A binder for this site on a metal-binding protein from Bacillota has to cover exposed aromatic and aliphatic side chains while accommodating the glutamates scattered among them. Burying nonpolar surface is generally favorable, whereas burying a carboxylate without a polar partner is costly. The binder here is a 125-residue nanobody, numbered sequentially along its chain. All structures and outcomes are computed rather than measured, with each effect drawn from a comparison of predicted interfaces.

Target sequence: MEYSVENFKVQAKKFGFSNASELNTNALVFMPEVRQMCNSDLCHSYNKNWMCPPAIGSLENASQKVKDYSFGMIVQTTAQMEDEFDYETIQSTETKHKHNFQKLITELKKEYPEILPMSSGTCSICNKCTYPEQPCRFPDKAFGSMESYGLWVSKVCELSSIPYYYGKNTLTFTSCYLLK

Starting nanobody: EVQLVESGGGVVQPGRSLRLSCAASGFTFKYSSMHWVRQAPGKGLEWIGNIKSLGLTSYNPSLKSLVTISRDDSTNTLYLQMNSLRAEDTAIYYCARDSFFSMSIPGVVAYLDSWGKGTLVTVSS

Modelled complex:
């Protein structure tokens, strides 16, 4: 385990991520304010999706689930935009990030079968979620966001010593995996 | 009609502090995510940071030690406190409203749907 950070970075690069860092689960801060934003439907996903509140559980339950994990890996995909309004790069980078995020889950499950992925946004696998009438169509692929667990992404990046933002005309998607 | 009006700009000496204000109207300010963005002469837009409803902030790391964003929902006012100003901080400073809260992507100004006209800050000795 002494070289796990370097192994994570090498593995993340192999899977197409631009940067990665170790995430210390003991240092995470669970913020009621983050969940309160979701509850007020400011994210437009509250009570509409299996991986969002209330279906994903209370902040207490979410924080206890996260604390069952001993470490994690934060992964990022950064792209250079041609200008501030490069929608094509924004969309392609999001697609690339989500695709590579899913691929690495499959690989990490070989060693860490109880992996907890936390995505960079609300679950978007289906055009319309089956919530609440039927079970999730893709329970092995659907994930909550860091915000749905009460985590604030810029704070998670700070605590993990990885930049939240890489400068002018860049965009960065940030996601993580919790492992045990 | 959404309106955002920045104020507090002007000429200031290096090393001094300045607080900018943005008066908001025409929408429910307390539920909105708000941003500060600046544009130095001849340069592109530079994202400074944002503040979500309930006061959660994220900052451009290169400016984090210089700036503090705050809001007063009772007066519908957004603030930018700037300290230890340098000549390179000379810029037009804009406040802007985020069109989509789900954009957790730092610094992408393409989704800011309403902008003020800006206030000029000149840092000159």
């Amino acid at each position: 385990m002494e070289y796990s950070v370097e192994n994570f970075k090498v593995q993340a690069k192999k899977f197409g991520f631009s940067n990665a860092s170790e995430l210390n689960t003991n240092a995470l801060v669970f913020m009621p304010e983050v969940r309160q934003m979701c509850n007020s439907d400011l994210c437009h996903s509250y009570n509409k999706n299996w991986m969002c509140p209330p279906a994903i559980g209370s902040l207490e339950n979410a924080s206890q689930k996260v604390k069952d994990y001993s470490f994690g890996m934060i992964v990022q995909t950064t792209a250079q935009m041609e200008d501030e309004f490069d929608y094509e790069t924004i969309q392609s980078t999001e697609t690339k990030h989500k695709h590579n995020f899913q691929k690495l889950i499959t690989e990490l499950k070989k060693e860490y079968p109880e992996i907890l992925p936390m995505s960079s946004g609300t679950c978007s696998i289906c055009n319309k979620c089956t919530y609440p009438e039927q079970p999730c169509r893709f329970p092995d692929k659907a994930f909550g966001s860091m915000e749905s667990y009460g985590l604030w992404v810029s704070k998670v990046c700070e605590l993990s010593s990885i930049p939240y933002y890489y400068g002018k005309n860049t965009l960065t998607f940030t996601s993580c995996y919790l492992l045990k | 009609e959404v309106q955002l009006v920045e104020s507090g700009g002007g000429v200031v000496q290096p090393g001094r502090s300045l607080r900018l204000s943005c008066a908001a109207s025409g929408f429910t300010f307390k539920y909105s995510s708000m941003h500060w963005v600046r544009q130095a002469p001849g340069k592109g837009l530079e994202w400074i940071g944002n503040i979500k409803s309930l006061g959660l902030t994220s900052y451009n790391p290169s400016l984090k030690s210089l700036v503090t964003i705050s809001r007063d929902d009772s007066t519908n006012t957004l603030y930018l406190q700037m300290n230890s100003l340098r000549a390179e901080d000379t810029a037009i400073y804009y406040c802007a409203r985020d069109s989509f809260f789900s954009m957790s992507i730092p610094g992408v100004v393409a989704y800011l749907d309403s902008w003020g006209k800006g206030t000029l800050v000149t840092v000159s000795s």

In the starting model, CDR2 lies against target Met37 and Trp152, CDR3 reaches from target Glu147 to Phe85 and Tyr87, and framework residues meet target Tyr165. Each trial mutates the parent sequence, meaning the best design so far, and is compared with it.

Trial 1 puts isoleucine in place of Ala110, a CDR3 residue that rests on target Phe85 and Tyr87 and makes a backbone hydrogen bond to the latter. The variant is a poorer predicted binder. It has no reliable pose, so crowding of the aromatic rings by the branched side chain is only a possibility.

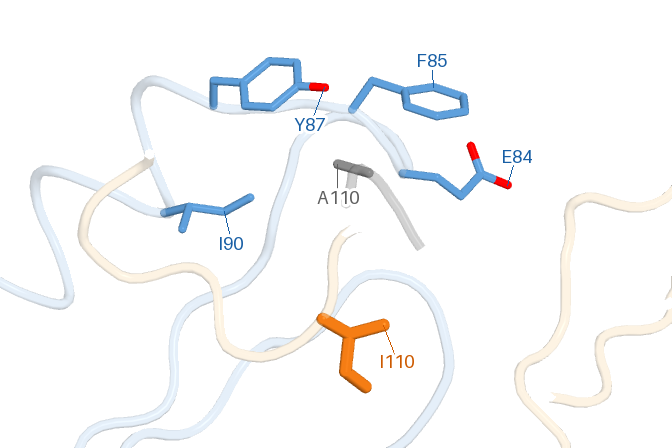
Isoleucine in place of Ala110, overlaid on the parent pose near target Glu84, Phe85, Tyr87 and Ile90, with the old side chain gray, the new one orange and target residues blue. Only one of the repeated predictions is pictured each time, with dashes for its possible hydrogen bonds; the discussion ignores those that don't recur across predictions.

Trial 2 combines glutamine in place of Ile105 with serine in place of Val108. In CDR3, Ile105 touches target Leu171 and Phe173, and Val108 touches target Ile90. Together the mutations give a poorer predicted binder, whose placement is uncertain. Both bring polar groups to nonpolar partners, a plausible cost that cannot be assigned to either alone.

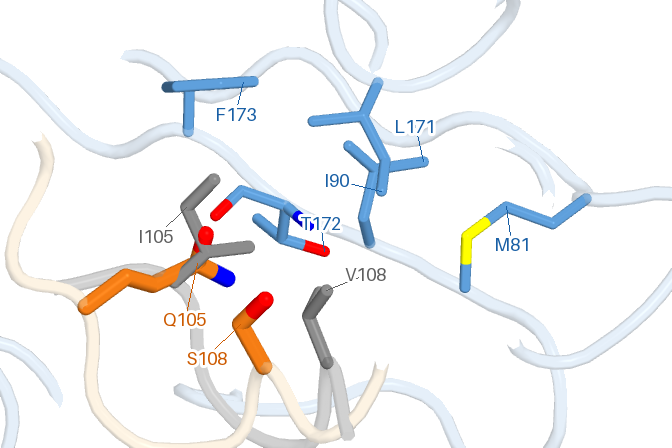
Glutamine in place of Ile105 and serine in place of Val108, overlaid on the parent pose near target Ile90, Leu171 and Phe173.

Trial 3 pairs isoleucine in place of Pro106, which sits in CDR3 against target Tyr164 and Tyr165, with methionine in place of Ala110, beside target Phe85 and Tyr87. The result is a poorer predicted binder without dependable contacts. Loss of proline's backbone constraint or added bulk at either position could be responsible.

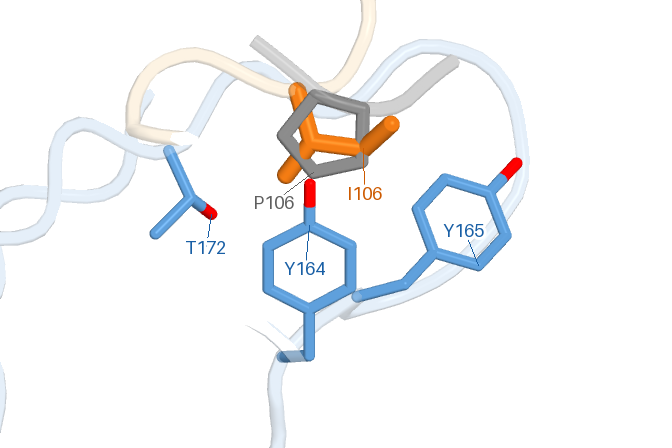
Isoleucine in place of Pro106, with target Tyr164, Tyr165 and Thr172.

In trial 4, isoleucine stands in place of Ser104, a CDR3 residue hydrogen-bonded to target Glu147. This is a poorer predicted binder. No trustworthy pose emerges, but isoleucine has no hydroxyl and may leave the carboxylate short of a partner.

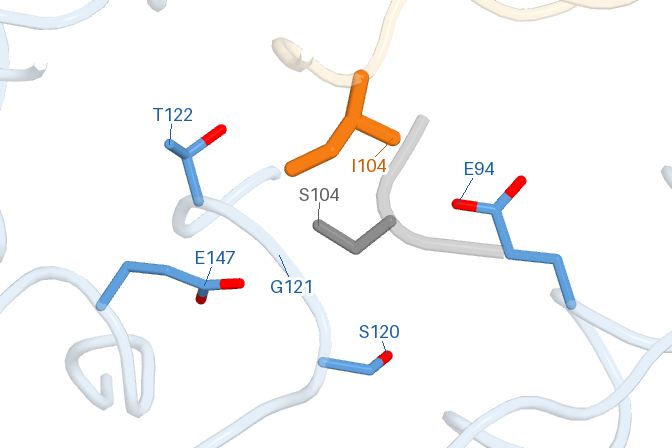
Isoleucine in place of Ser104, overlaid on the parent pose near target Ser120 and Glu147.

Trial 5 introduces lysine in place of Leu56, which in CDR2 lies among target Met31, Glu33, Val34, Met37 and Trp152. The mutation yields a poorer predicted binder that cannot be placed with confidence. Despite the nearby glutamate, this largely nonpolar patch probably suits a charged side chain badly.

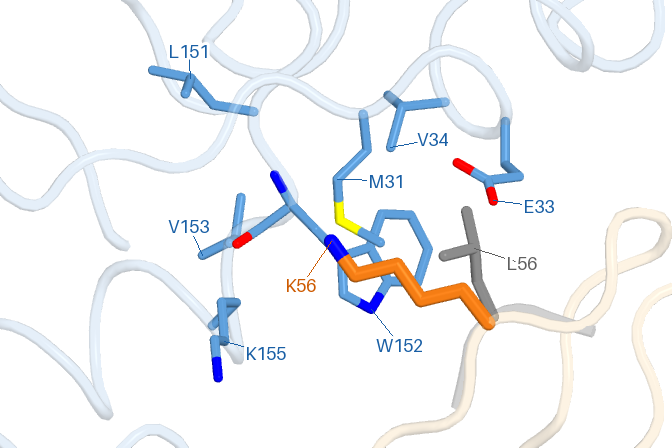
Lysine in place of Leu56, overlaid on the parent pose near target Met31, Glu33, Val34 and Trp152.

Trial 6 has glutamine in place of Phe101, a CDR3 residue with no consistent target contact in the parent. The variant is a poorer predicted binder with an unresolved pose. The parent's contacts do not explain this, although the ring might help shape the loop.

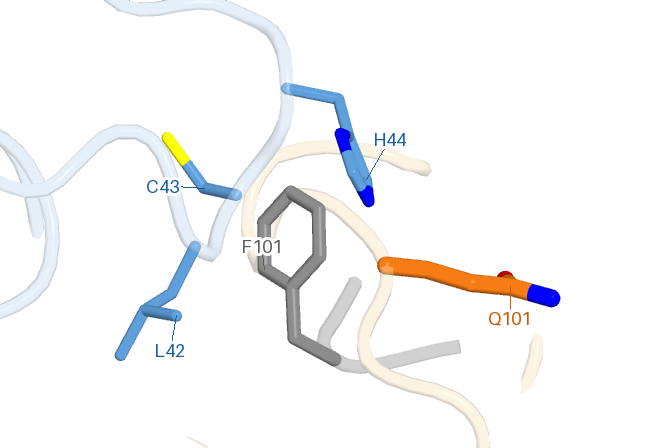
Glutamine in place of Phe101, overlaid on the parent pose near target Leu42, Cys43 and His44.

Trial 7 puts phenylalanine in place of Leu56, on the target patch around Met31, Val34 and Trp152. A poorer predicted binder results, and its contacts are uncertain. Since phenylalanine is also nonpolar, size or shape seems to matter here as well as hydrophobicity.

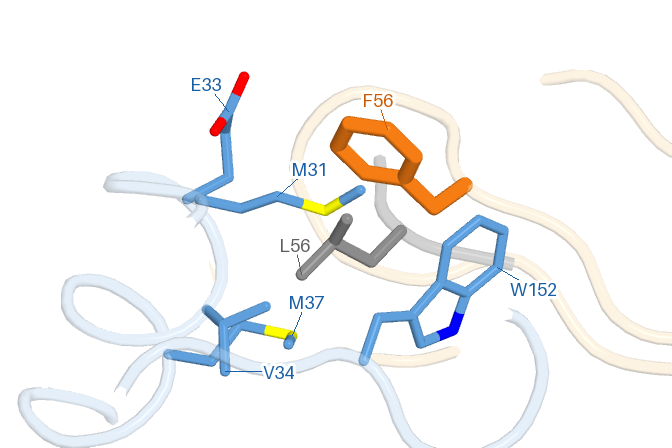
Phenylalanine in place of Leu56, with target Met31, Glu33, Val34, Met37 and Trp152.

Trial 8 sets tyrosine in place of Pro106, the neighbor of target Tyr164 and Tyr165. The nanobody becomes a poorer predicted binder with no settled orientation. An extra aromatic ring apparently does not compensate for the compact shape or rigidity of proline.

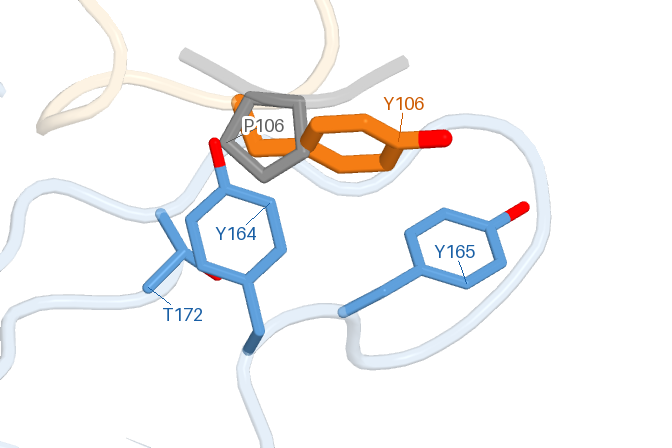
Tyrosine in place of Pro106, with target Tyr164, Tyr165 and Thr172.

Trial 9 joins histidine in place of Leu56, whose target partners include Met37 and Trp152, with glycine in place of Val108, which touches target Ile90. The double mutant is a poorer predicted binder and lacks a credible pose. Histidine adds polarity, while glycine removes a side chain and loosens the backbone, so either could contribute.

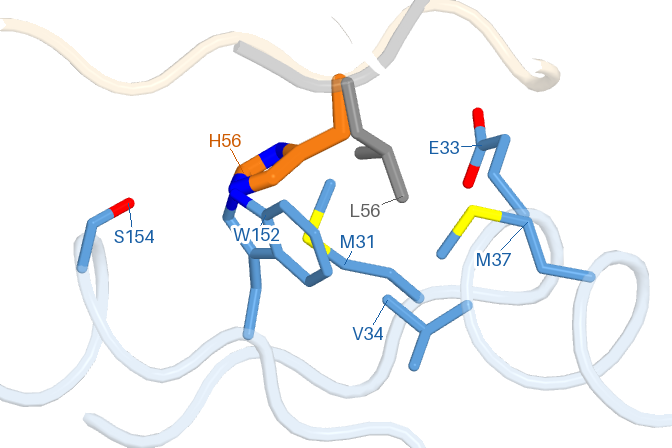
Histidine in place of Leu56, overlaid on the parent pose near target Met31, Val34, Met37 and Trp152.

Trial 10 carries valine in place of Thr57 in CDR2 and tryptophan in place of Tyr111 in CDR3. Thr57 makes a backbone hydrogen bond to target Trp152, and Tyr111 leans on target Tyr87 and Ile90. This combination is a poorer predicted binder. Its geometry is uncertain, and the effects of the lost threonine hydroxyl and the larger ring cannot be separated.

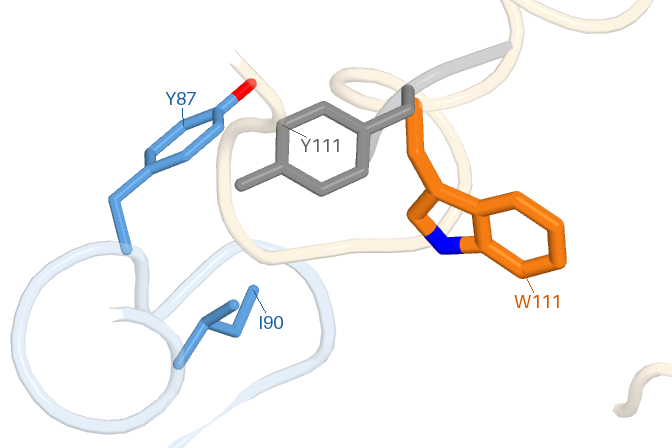
Tryptophan in place of Tyr111, overlaid on the parent pose near target Tyr87 and Ile90.

Trial 11 puts leucine in place of Ser104, the hydrogen-bond partner of target Glu147. The outcome is a poorer predicted binder with no well-defined pose. Taken with the isoleucine variant, this suggests that bulky hydrocarbon is ill suited to this polar spot.

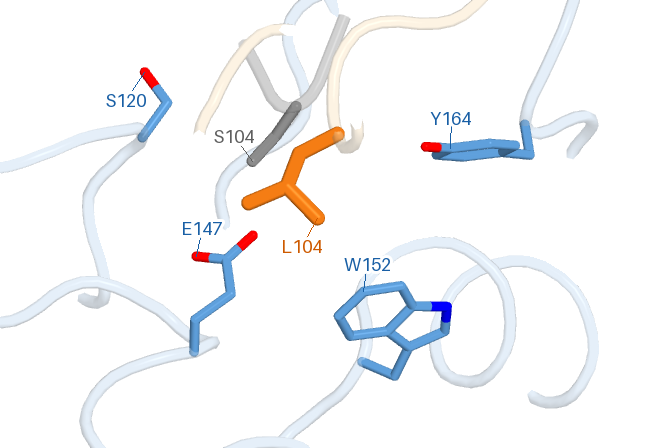
Leucine in place of Ser104, with target Ser120, Glu147, Trp152 and Tyr164.

Trial 12, still on the starting sequence, introduces tyrosine in place of Lys52, a CDR2 residue lying against target Met37 and Trp152. The variant is a better predicted binder and becomes the parent sequence. Tyr52 keeps both partners, and binder Val108 gains contact with target Leu171, although binder Ser58 loses its hydrogen bonds to target Trp152 and Ser154. An aromatic ring probably matches the thioether and indole better than a charged, flexible lysine does.

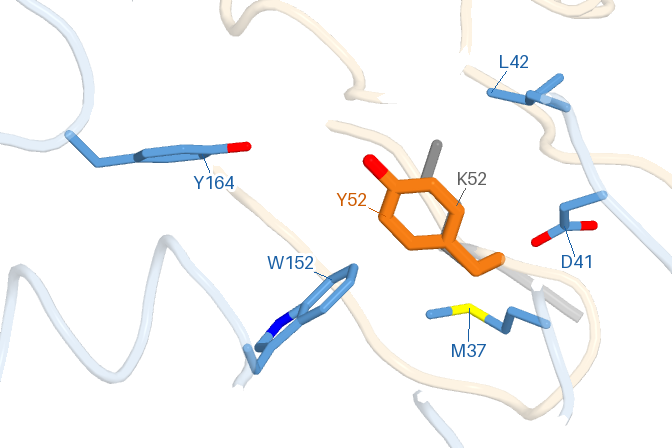
Tyrosine in place of Lys52, with target Met37, Leu42, Trp152 and Tyr164.

Trial 13 has isoleucine in place of Val109, a CDR3 residue that touches target Glu84. This gives a better predicted binder, and the mutation is carried forward. Ile109 reaches target Phe85 as well as Glu84, and binder Met103 gains contact with target Val34 and a backbone hydrogen bond to target Glu147. Binder Leu56, Val108 and Tyr111 lose contact with target Val34, Leu171 and Tyr87, respectively. The longer side chain may help directly or by reseating the loop.

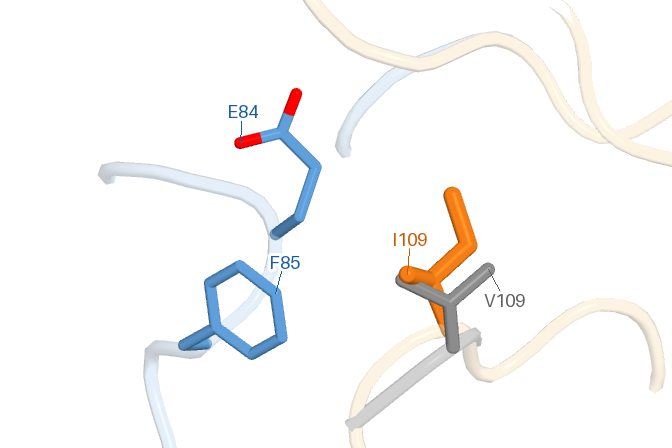
Isoleucine in place of Val109, with target Glu84 and Phe85.

Trial 14 sets serine in place of Ala110, which still rests on target Phe85 and Tyr87 with a backbone hydrogen bond to Tyr87. The variant is a far poorer predicted binder. Ser110 touches both rings, but the hydrogen bond is gone. Burying a hydroxyl against aromatic surface may be costly, though the modest change in contacts hardly accounts for so large an effect.

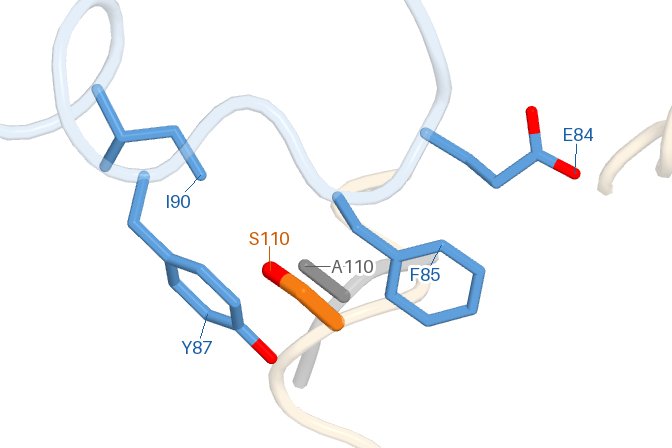
Serine in place of Ala110, with target Glu84, Phe85, Tyr87 and Ile90.

Trial 15 combines phenylalanine in place of Leu54, which in CDR2 contacts target Glu33, Gln36 and Met37, with isoleucine in place of Ala110, against target Phe85 and Tyr87. The pair makes a poorer predicted binder. Phe54 loses target Gln36, and Ile110 keeps both rings but not the backbone hydrogen bond. Binder Val108 gains target Ile90, while binder Leu56 and Ile109 lose target Glu33 and Phe85, respectively. Trial 1 makes Ile110 a likely contributor, leaving the effect of Phe54 open.

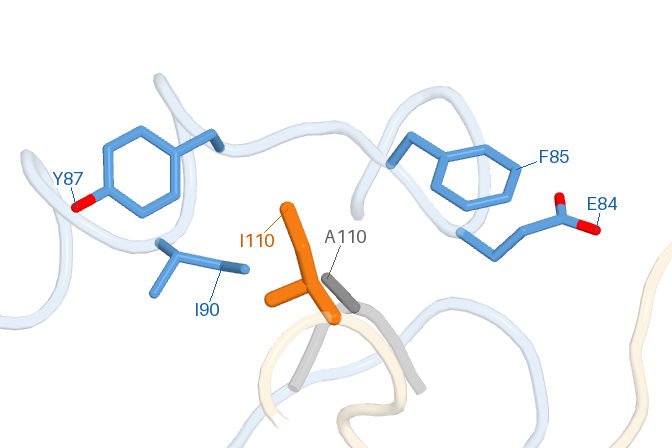
Isoleucine in place of Ala110, with target Glu84, Phe85, Tyr87 and Ile90.

In trial 16, tryptophan stands in place of Pro106, which contacts target Tyr164 and Tyr165. The result is a poorer predicted binder. Trp106 keeps Tyr164, loses Tyr165 and forms a main-chain hydrogen bond with target Thr172. Binder Glu46 gains target Lys168 and binder Val108 gains target Ile90 and Leu171, but binder Ala110 loses its hydrogen bond to target Tyr87. The added contacts seem not to offset the fit or loop shape that proline provides.

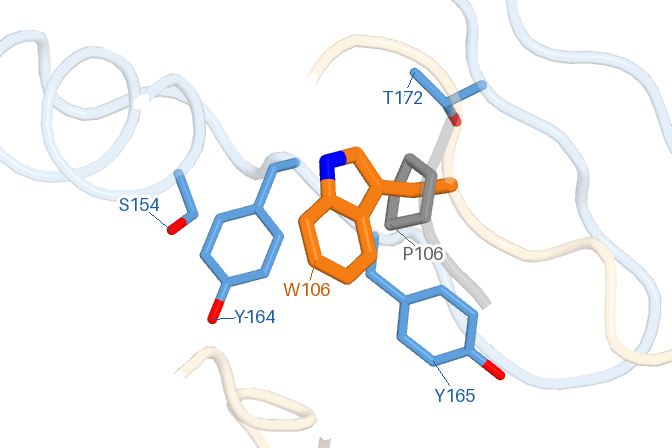
Tryptophan in place of Pro106, with target Ser154, Tyr164, Tyr165 and Thr172.

Trial 17 pairs lysine in place of Leu54, next to target Glu33, Gln36 and Met37, with valine in place of Gly107, a CDR3 residue that only grazes target Tyr165. This is a far better predicted binder, and both mutations enter the parent sequence. Lys54 keeps the same neighbors, and Val107 merely brushes target Tyr165 and Leu171. New hydrogen bonds link binder Ser102 to target Glu147 and binder Ser104 to the backbone of target Thr174, and binder Glu46 meets target Lys168. Binder Leu45 loses its packing and hydrogen bond with target Glu84, and binder Ile109 loses target Phe85. Lysine may complement the charge of Glu33 and valine may stiffen CDR3, but neither can be credited separately.

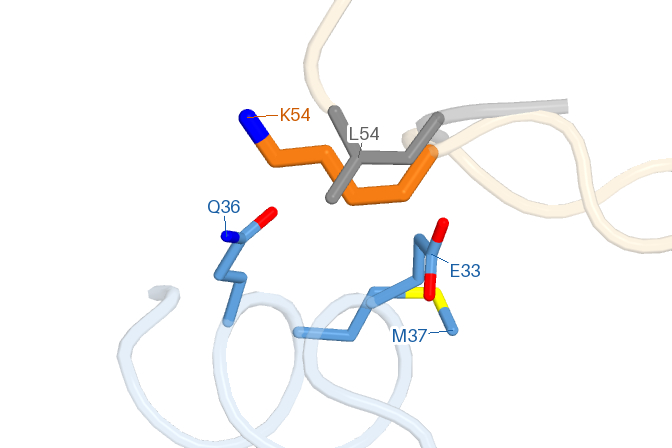
Lysine in place of Leu54, with target Glu33, Gln36 and Met37.

Trial 18 puts asparagine in place of Ser104, which now touches target Ser120 and hydrogen-bonds through both side chain and backbone to target Glu147 and the main chain of target Thr174. The variant is a poorer predicted binder. Asn104 retains these contacts except the side-chain bond to Glu147, and binder Leu45 regains contact with target Glu84. Polarity alone thus appears insufficient, and the short hydroxyl probably has the reach this carboxylate requires.

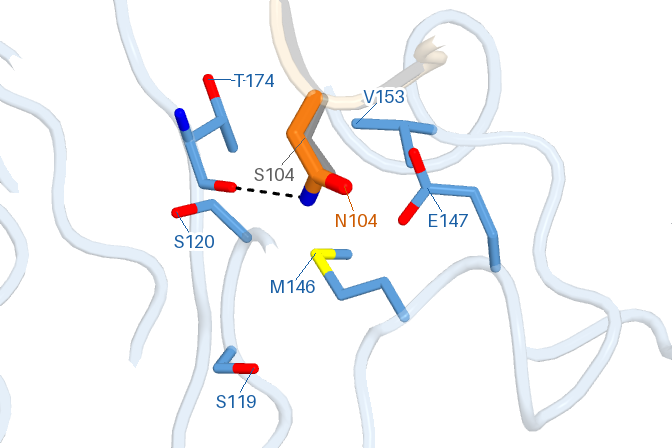
Asparagine in place of Ser104, with target Ser120, Met146, Glu147 and Thr174.

The best design overall is that of trial 17, with tyrosine in place of Lys52, lysine in place of Leu54, valine in place of Gly107 and isoleucine in place of Val109. It is a far better predicted binder than the start, and its interface is modelled with confidence.

Final nanobody: EVQLVESGGGVVQPGRSLRLSCAASGFTFKYSSMHWVRQAPGKGLEWIGNIYSKGLTSYNPSLKSLVTISRDDSTNTLYLQMNSLRAEDTAIYYCARDSFFSMSIPVVIAYLDSWGKGTLVTVSS

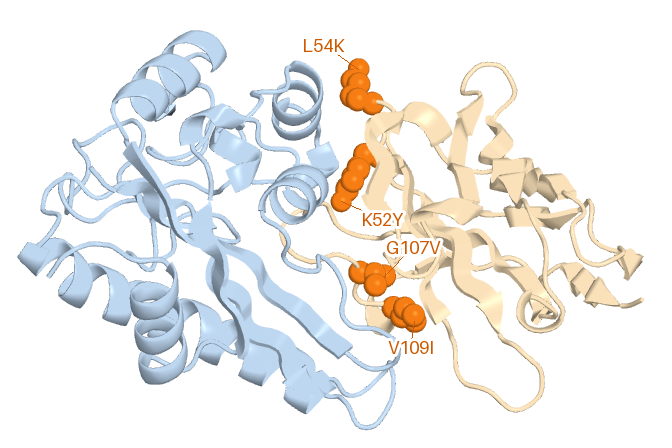
The whole final complex, with the target pale blue, the binder pale orange and the side chains that differ from the start as orange spheres.

For this target, the predictions favor a CDR3 that supplies hydrogen bonds to target Glu147 and nonpolar surface around it. Binder Ser102, the Met103 backbone and Ser104 provide those bonds, with serine preferred at 104 over every replacement tried. In the final model, binder Phe101 covers target Met37, Leu42 and Cys43, binder Met103 meets target Val34 and Trp152, and binder Pro106 lies on target Tyr164 and Tyr165. Aliphatic residues at binder positions 105 and 108, isoleucine at 109 and a small alanine at 110 complete the loop's favored pattern. The framework adds packing around target Tyr165 and a salt bridge from binder Lys64 to target Glu158.

In CDR2, the predictions favor tyrosine at 52 and leucine at 56, while lysine at 54 is supported only together with valine at 107. They disfavor charge or an aromatic ring at binder position 56, glutamine at 101, larger side chains at 104 and 106, and either added bulk or a hydroxyl at 110.